Q: The target is a DUF721 domain-containing protein from Acidimicrobiales: MPWTPLPDPNGPPPTNLGDVLPLVVEGLGAPSVDVLVLVHERWPEVVGEEVAGHARPLGIDGSTLKVAAESPTWASHIRWSEAEIVARLSVLLGRDEVSSVAVRVARN

The starting binder is an antibody Fv, numbered sequentially along each chain: VH: QVQLQQWGAGLLKPSETLSLTCAVYGGSISDYAWSWIRQPPGKGLEWIGEIARGGKTNYNPSLKSRVTMSVDTSKNQFSLKVSSVTAADTAVYFCARLYFTFSKKDVWGKGTTVTVSS VL: QSVLTQPPSASGTPGQRVSISCSGSSSDFGDSSVWWYQQLPGTAPKLLIFLNNKRPSGVPDRFSGSKSGTSASLAISGLRSEDEADYYCAAYLLLEEALVFGTGTKVTVL

Backbone model:
Amino acid sequence: MPWTPLPDPNGPPPTNLGDVLPLVVEGLGAPSVDVLVLVHERWPEVVGEEVAGHARPLGIDGSTLKVAAESPTWASHIRWSEAEIVARLSVLLGRDEVSSVAVRVARN
Amino acid sequence: QVQLQQWGAGLLKPSETLSLTCAVYGGSISDYAWSWIRQPPGKGLEWIGEIARGGKTNYNPSLKSRVTMSVDTSKNQFSLKVSSVTAADTAVYFCARLYFTFSKKDVWGKGTTVTVSS
Amino acid sequence: QSVLTQPPSASGTPGQRVSISCSGSSSDFGDSSVWWYQQLPGTAPKLLIFLNNKRPSGVPDRFSGSKSGTSASLAISGLRSEDEADYYCAAYLLLEEALVFGTGTKVTVL
């Protein structure tokens, strides 16, 4: 279970995380643990600041990010934003590992 | 700040293919999803679809059979094709980055008027 | 395809409050967030309100939005002559897999 270090949280944000990660991860076959850690630690960058407090990541299944949304309204919004979430994850990972988002409603 | 410039042929005959291009300045095309929206004369807005990194698309189902979008990352451009046009496709076509989950501000092109002769 | 219905027009004098409704008949719209766009004559649309009631940076607080069930509203307080424009609601309708714009409302400042 390789561990990929995250950018310094107190430093300037990276312009493109893909410039940092690809060489390390592609050499190791892209383990799911690194993706899940990044998703949890950088959740607002994955789904946007307005959504992050109303949804949580459940995990990665194959190439699908699984998400729990607090209401049908937030689930609808996440489903609508699937293409942008996928694009953001590819930028953050430096590779196209996640290709879809599955969302369900779960009470907090 | 991101700016969009768009262009393409404005006059078409029925059955031709509409082709429009949008160039992105001040940002990387790979960072966002990009949309096309059209507005027939005197009428409201209609969302055509969006495209993101890796060519992932989401098309309006009412248009999906005739619509193809593409991204050229080397030119920082994205494009729209609408096949088999009719007079109903006459509209102003906008490219846009819609404010959504990631961007703080929507960005729109100035529009391209497309007229399909009857 | 679902339609988001708006009144075709609304008017007020400077300083007044104008409200624009947006309604859909489907439960799909009931579960959606509403976005509001302003379109000045001859220009591209501009976002005014997202996620029912939030304003992007740079949009004055005299623009406000709300949504309850299948009905949403945009309010313009302190109406100004530069607010004369077309206004569109929009929502992503999950079952239709499409972003749908409302029918549009022309606001006139008298």

Where does it sit?

A: On a mostly helical surface. Target Trp80 is surrounded by VH Trp47 and Phe100 and VL Tyr92 and Leu99. VL also covers target Trp74 and His77, while CDR-H3 reaches the stretch around target Val47. All structures and binding effects here are computed rather than measured. Each mutant is compared with the template, the best design up to that point.

Q: What does VH p.Phe102Lys do?

A: It is predicted to bind much worse. In CDR-H3, Phe102 lies against target Glu45, Val46, Val47, Gly48 and Arg88. The mutant cannot be placed reliably, but a flexible, charged side chain probably covers the valines poorly.

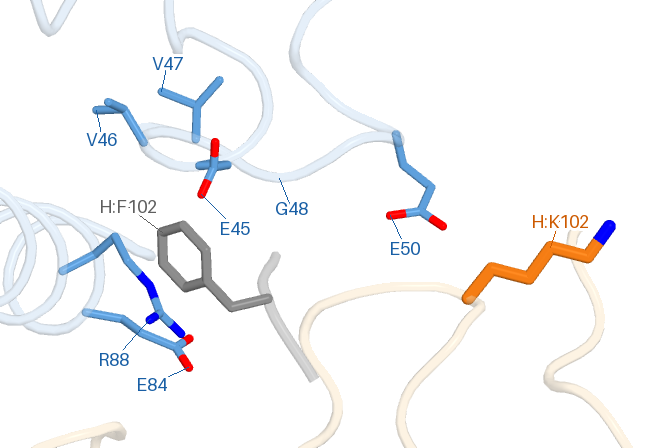
VH p.Phe102Lys overlaid on the template's pose, with the old side chain gray, the new one orange and target residues, including Val46, Val47 and Arg88, blue. These views use one predicted model apiece and draw its polar contacts as dashes; the text counts only contacts that most of the models share.

Q: And VH p.Ala33Asn?

A: The calculation strongly disfavors it. This CDR-H1 alanine only grazes target Glu84. No dependable pose emerges for asparagine, so crowding by its larger side chain is just an inference.

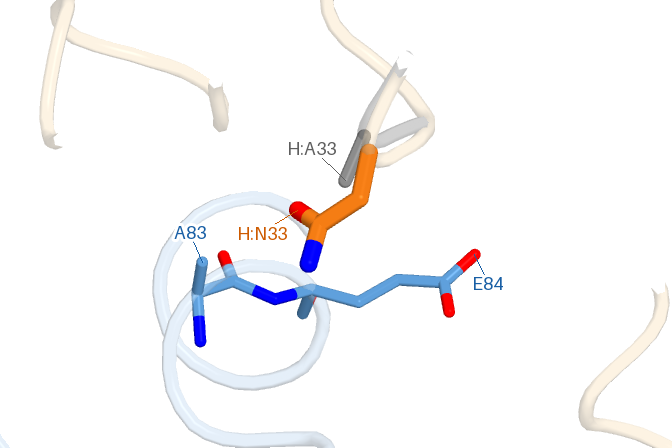
VH p.Ala33Asn overlaid on the template's pose, beside target Ala83 and Glu84.

Q: What about VH p.Ala33Thr?

A: It is computed to be unfavorable, though less severely than asparagine. The pose is again uncertain. Even a small branched side chain may be too much beside target Glu84.

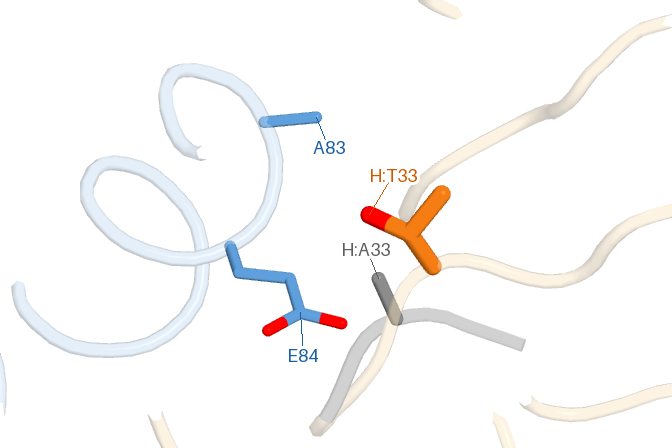
VH p.Ala33Thr near target Ala83 and Glu84.

Q: How does VH p.Phe102Met fare?

A: It is predicted to bind worse, with no trustworthy pose. Methionine costs less than lysine, suggesting that hydrophobicity helps around target Val47 but does not replace a flat, rigid ring.

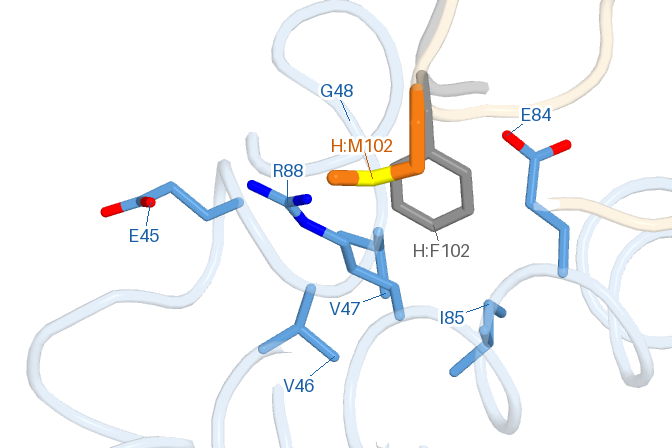
VH p.Phe102Met with target Val46, Val47, Ile85 and Arg88.

Q: What happens with VL p.Tyr92Glu?

A: The modelled interface is about as good as before, and tyrosine stays. Both residues rest against target Trp80 from CDR-L3, so this contact apparently does not require an aromatic ring.

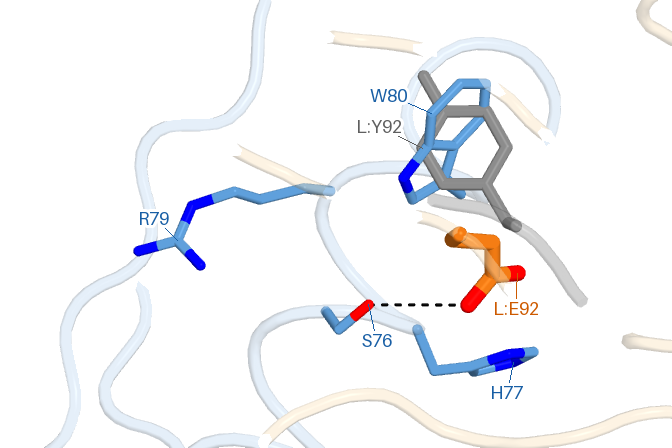
VL p.Tyr92Glu beside target Arg79 and Trp80.

Q: And VH p.Ala52Phe?

A: It is computed to be highly unfavorable. Ala52, in CDR-H2, makes only light contact with target Ala83. The mutant has no reliable placement; a phenyl ring plausibly does not fit where the methyl group sits.

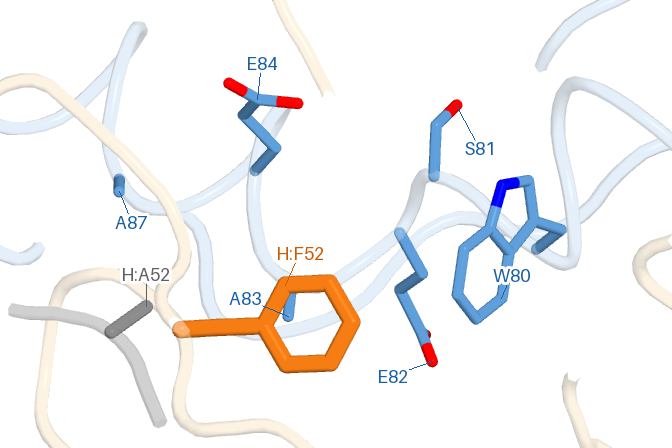
VH p.Ala52Phe overlaid on the template's pose, near target Trp80, Ala83 and Glu84.

Q: What does VH p.Thr101Phe do?

A: It is predicted to bind better and becomes the template. Threonine at this CDR-H3 position touches target Val47, whereas phenylalanine reaches Glu50, Val51, Trp74 and His77. VL Ser33 now touches and hydrogen-bonds to target His77, and VL Tyr92 gains a backbone hydrogen bond with target Ser76. These gains seem to outweigh the lost contacts of VL Trp35 with target His77 and VL Phe50 with target Glu50.

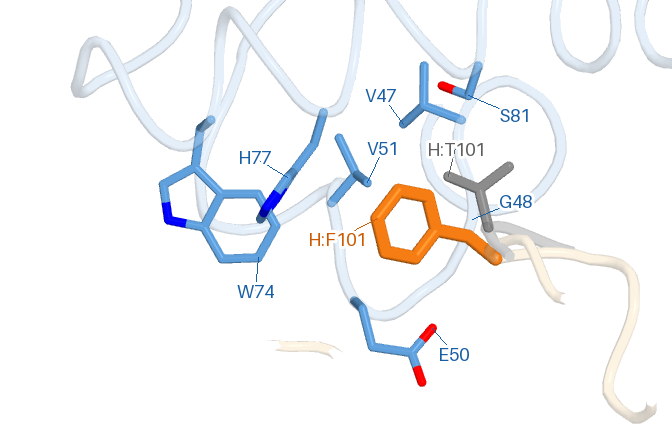
VH p.Thr101Phe among target Val47, Glu50, Val51, Trp74 and His77.

Q: How about VH p.Leu98Phe?

A: The calculation finds little difference, so leucine stays. This CDR-H3 leucine has no consistent target contact, while phenylalanine meets target Trp80, and VL Trp35 regains target His77. However, VH Ala33 loses its packing against target Glu84, and VH Lys56 leaves target Glu82 and Ala83. The changes may cancel out.

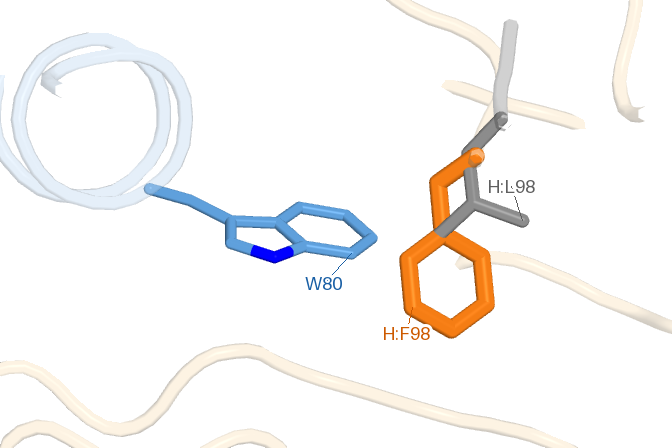
VH p.Leu98Phe beside target Trp80.

Q: And VH p.Phe102Pro?

A: The modelled interface deteriorates sharply. The template's ring spans target Glu45 through Gly48, plus Glu84 and Arg88. Proline yields no convincing pose; it presumably covers less of this surface and may also distort the loop.

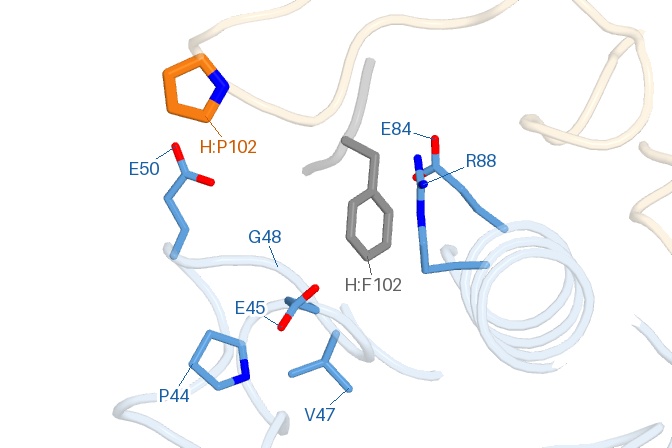
VH p.Phe102Pro overlaid on the template's pose, near target Val47, Glu84 and Arg88.

Q: What comes of VL p.Ser33Phe?

A: It is strongly favored by the calculation and joins VH Phe101 in the template. The CDR-L1 serine contacts only target His77. Phenylalanine gives up that hydrogen bond but lies across Thr73, Trp74 and His77, a largely aromatic patch that likely suits a ring. VL Trp35 also picks up target His77, and VL Lys54 target Glu50. Some contacts go, including the backbone hydrogen bond between VL Asp31 and target Thr73.

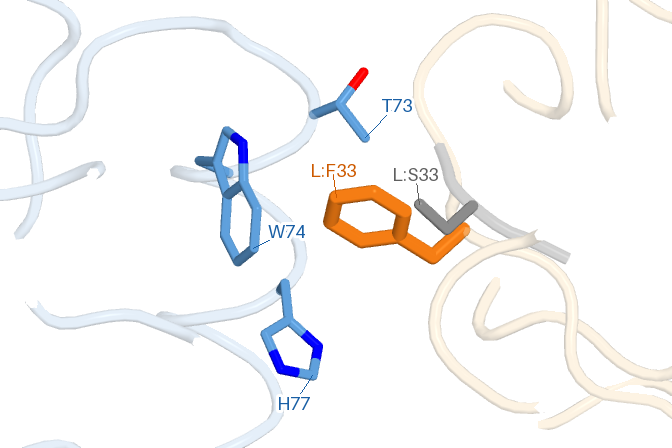
VL p.Ser33Phe with target Thr73, Trp74 and His77.

Q: What about VH p.Ser30Thr?

A: It is computed to be roughly neutral and is not kept. Serine in CDR-H1 brushes target Ala87, and threonine also brushes Val91. Such faint contacts probably contribute little.

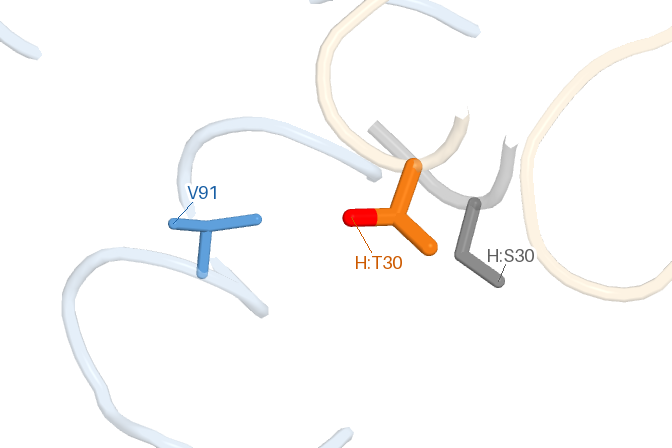
VH p.Ser30Thr near target Val91.

Q: How does VH p.Phe101Gly fare?

A: The modelled interface improves, and glycine replaces phenylalanine in the template. By now the ring contacts target Val47, Gly48, Val51, His77 and Ile85, whereas glycine hardly reaches Glu50. Its neighbors adjust: VH Phe100 gains a backbone hydrogen bond with target His77, VH Leu98 meets target Trp80, and VH Arg53 settles against target Asp96, although VH Phe102 loses target Glu45 and Arg88.

Glycine's flexibility may let the loop seat better. The ring's earlier advantage over threonine may have come from covering target Trp74 and His77, which VL Phe33 now does.

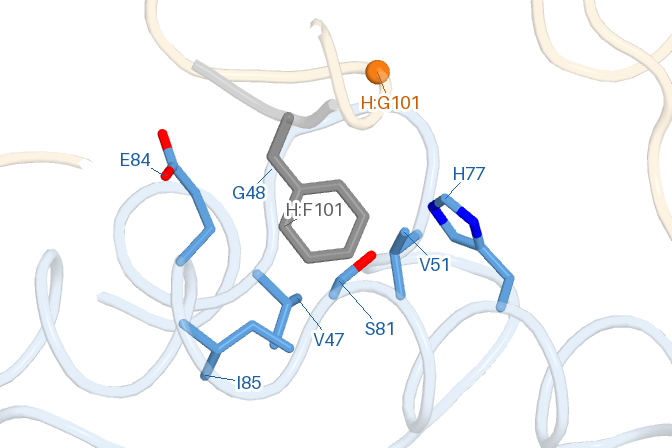
VH p.Phe101Gly among target Val47, Val51, His77 and Ile85.

Q: And VH p.Ala33Tyr?

A: It is predicted to bind far worse. In this template, alanine makes a backbone hydrogen bond with target Glu84. Tyrosine instead presses against Ala83 and Glu84. VH Phe102 regains target Arg88, but VH Asp31, Trp47 and Arg53 lose packing with target Val91, Trp80 and Asp96, respectively. Extra bulk seems to disturb the fit, consistent with the asparagine and threonine mutants.

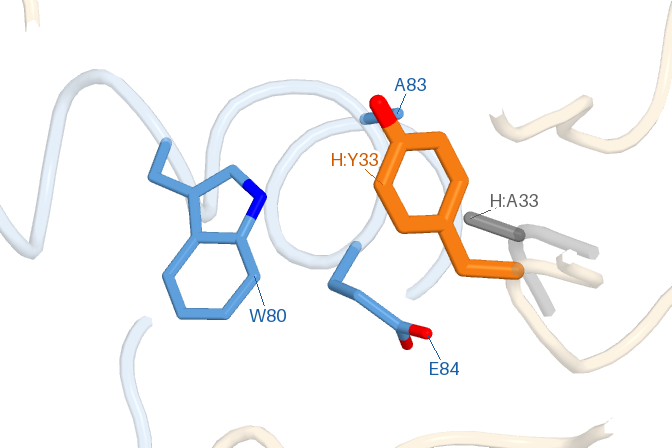
VH p.Ala33Tyr beside target Trp80, Ala83 and Glu84.

Q: What does VL p.Phe33His do?

A: The calculation heavily disfavors it. Histidine keeps target Thr73 and Trp74 but loses His77. VH Trp47 and Leu98 also come away from target Trp80, despite new VH contacts along target Glu82 to Glu84. A smaller, more polar ring appears to be a poor substitute.

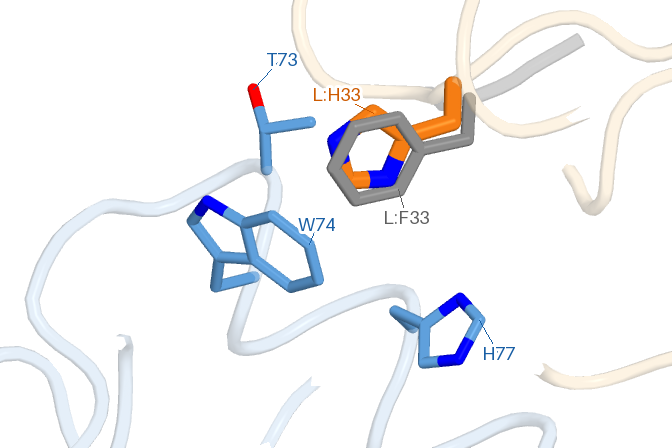
VL p.Phe33His with target Thr73, Trp74 and His77.

Q: How about VH p.Tyr32Phe?

A: Predicted binding is essentially unchanged, and tyrosine stays. Either ring in CDR-H1 rests against target Glu84, so the hydroxyl looks dispensable.

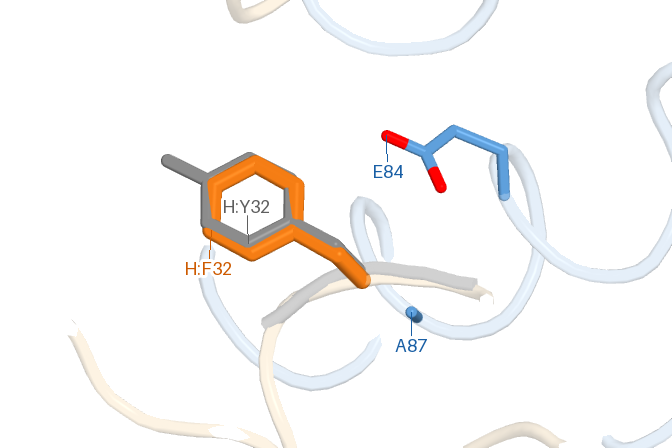
VH p.Tyr32Phe near target Glu84 and Ala87.

Q: Which design ranks highest overall?

A: The one carrying the mutations VH p.Thr101Gly/VL p.Ser33Phe. Its interface is modelled with confidence, and it is predicted to bind far better than the start.

Its sequence is: VH: QVQLQQWGAGLLKPSETLSLTCAVYGGSISDYAWSWIRQPPGKGLEWIGEIARGGKTNYNPSLKSRVTMSVDTSKNQFSLKVSSVTAADTAVYFCARLYFGFSKKDVWGKGTTVTVSS VL: QSVLTQPPSASGTPGQRVSISCSGSSSDFGDSFVWWYQQLPGTAPKLLIFLNNKRPSGVPDRFSGSKSGTSASLAISGLRSEDEADYYCAAYLLLEEALVFGTGTKVTVL

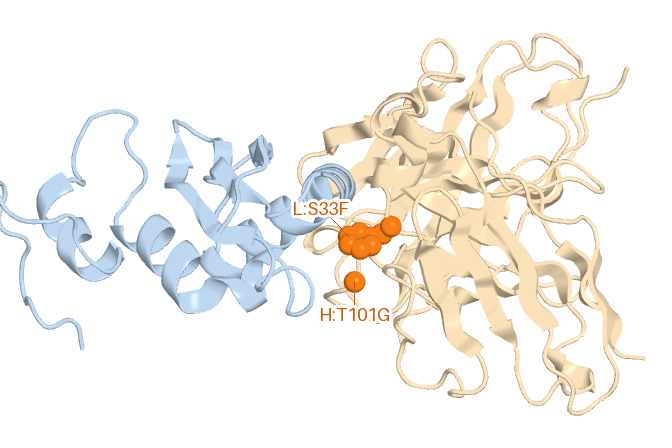
The whole final complex, with the target pale blue, the binder pale orange and the changes VH p.Thr101Gly/VL p.Ser33Phe marked by orange spheres.

Q: So what does this target want from a binder?

A: The predictions favor phenylalanine at two positions: VL 33, across target Thr73, Trp74 and His77, and VH 102, against target Val47, Gly48, Ser81, Glu84 and Ile85. With VL Phe33 present, they prefer glycine to phenylalanine at VH 101.

The best model encloses target Trp80 with VH Trp47, Leu98 and Phe100 and VL Tyr92 and Leu99. It also has salt bridges from VH Arg53 to target Asp96 and from VL Lys54 to target Glu50, though no mutant tests those directly. VH 30, 32 and 98 and VL 92 tolerate the substitutions tried, without clear gain.

The calculations argue against enlarging the alanines at VH 33 and 52, which face target Glu84 and Ala83. They also disfavor histidine at VL 33, and lysine, proline or even methionine at VH 102.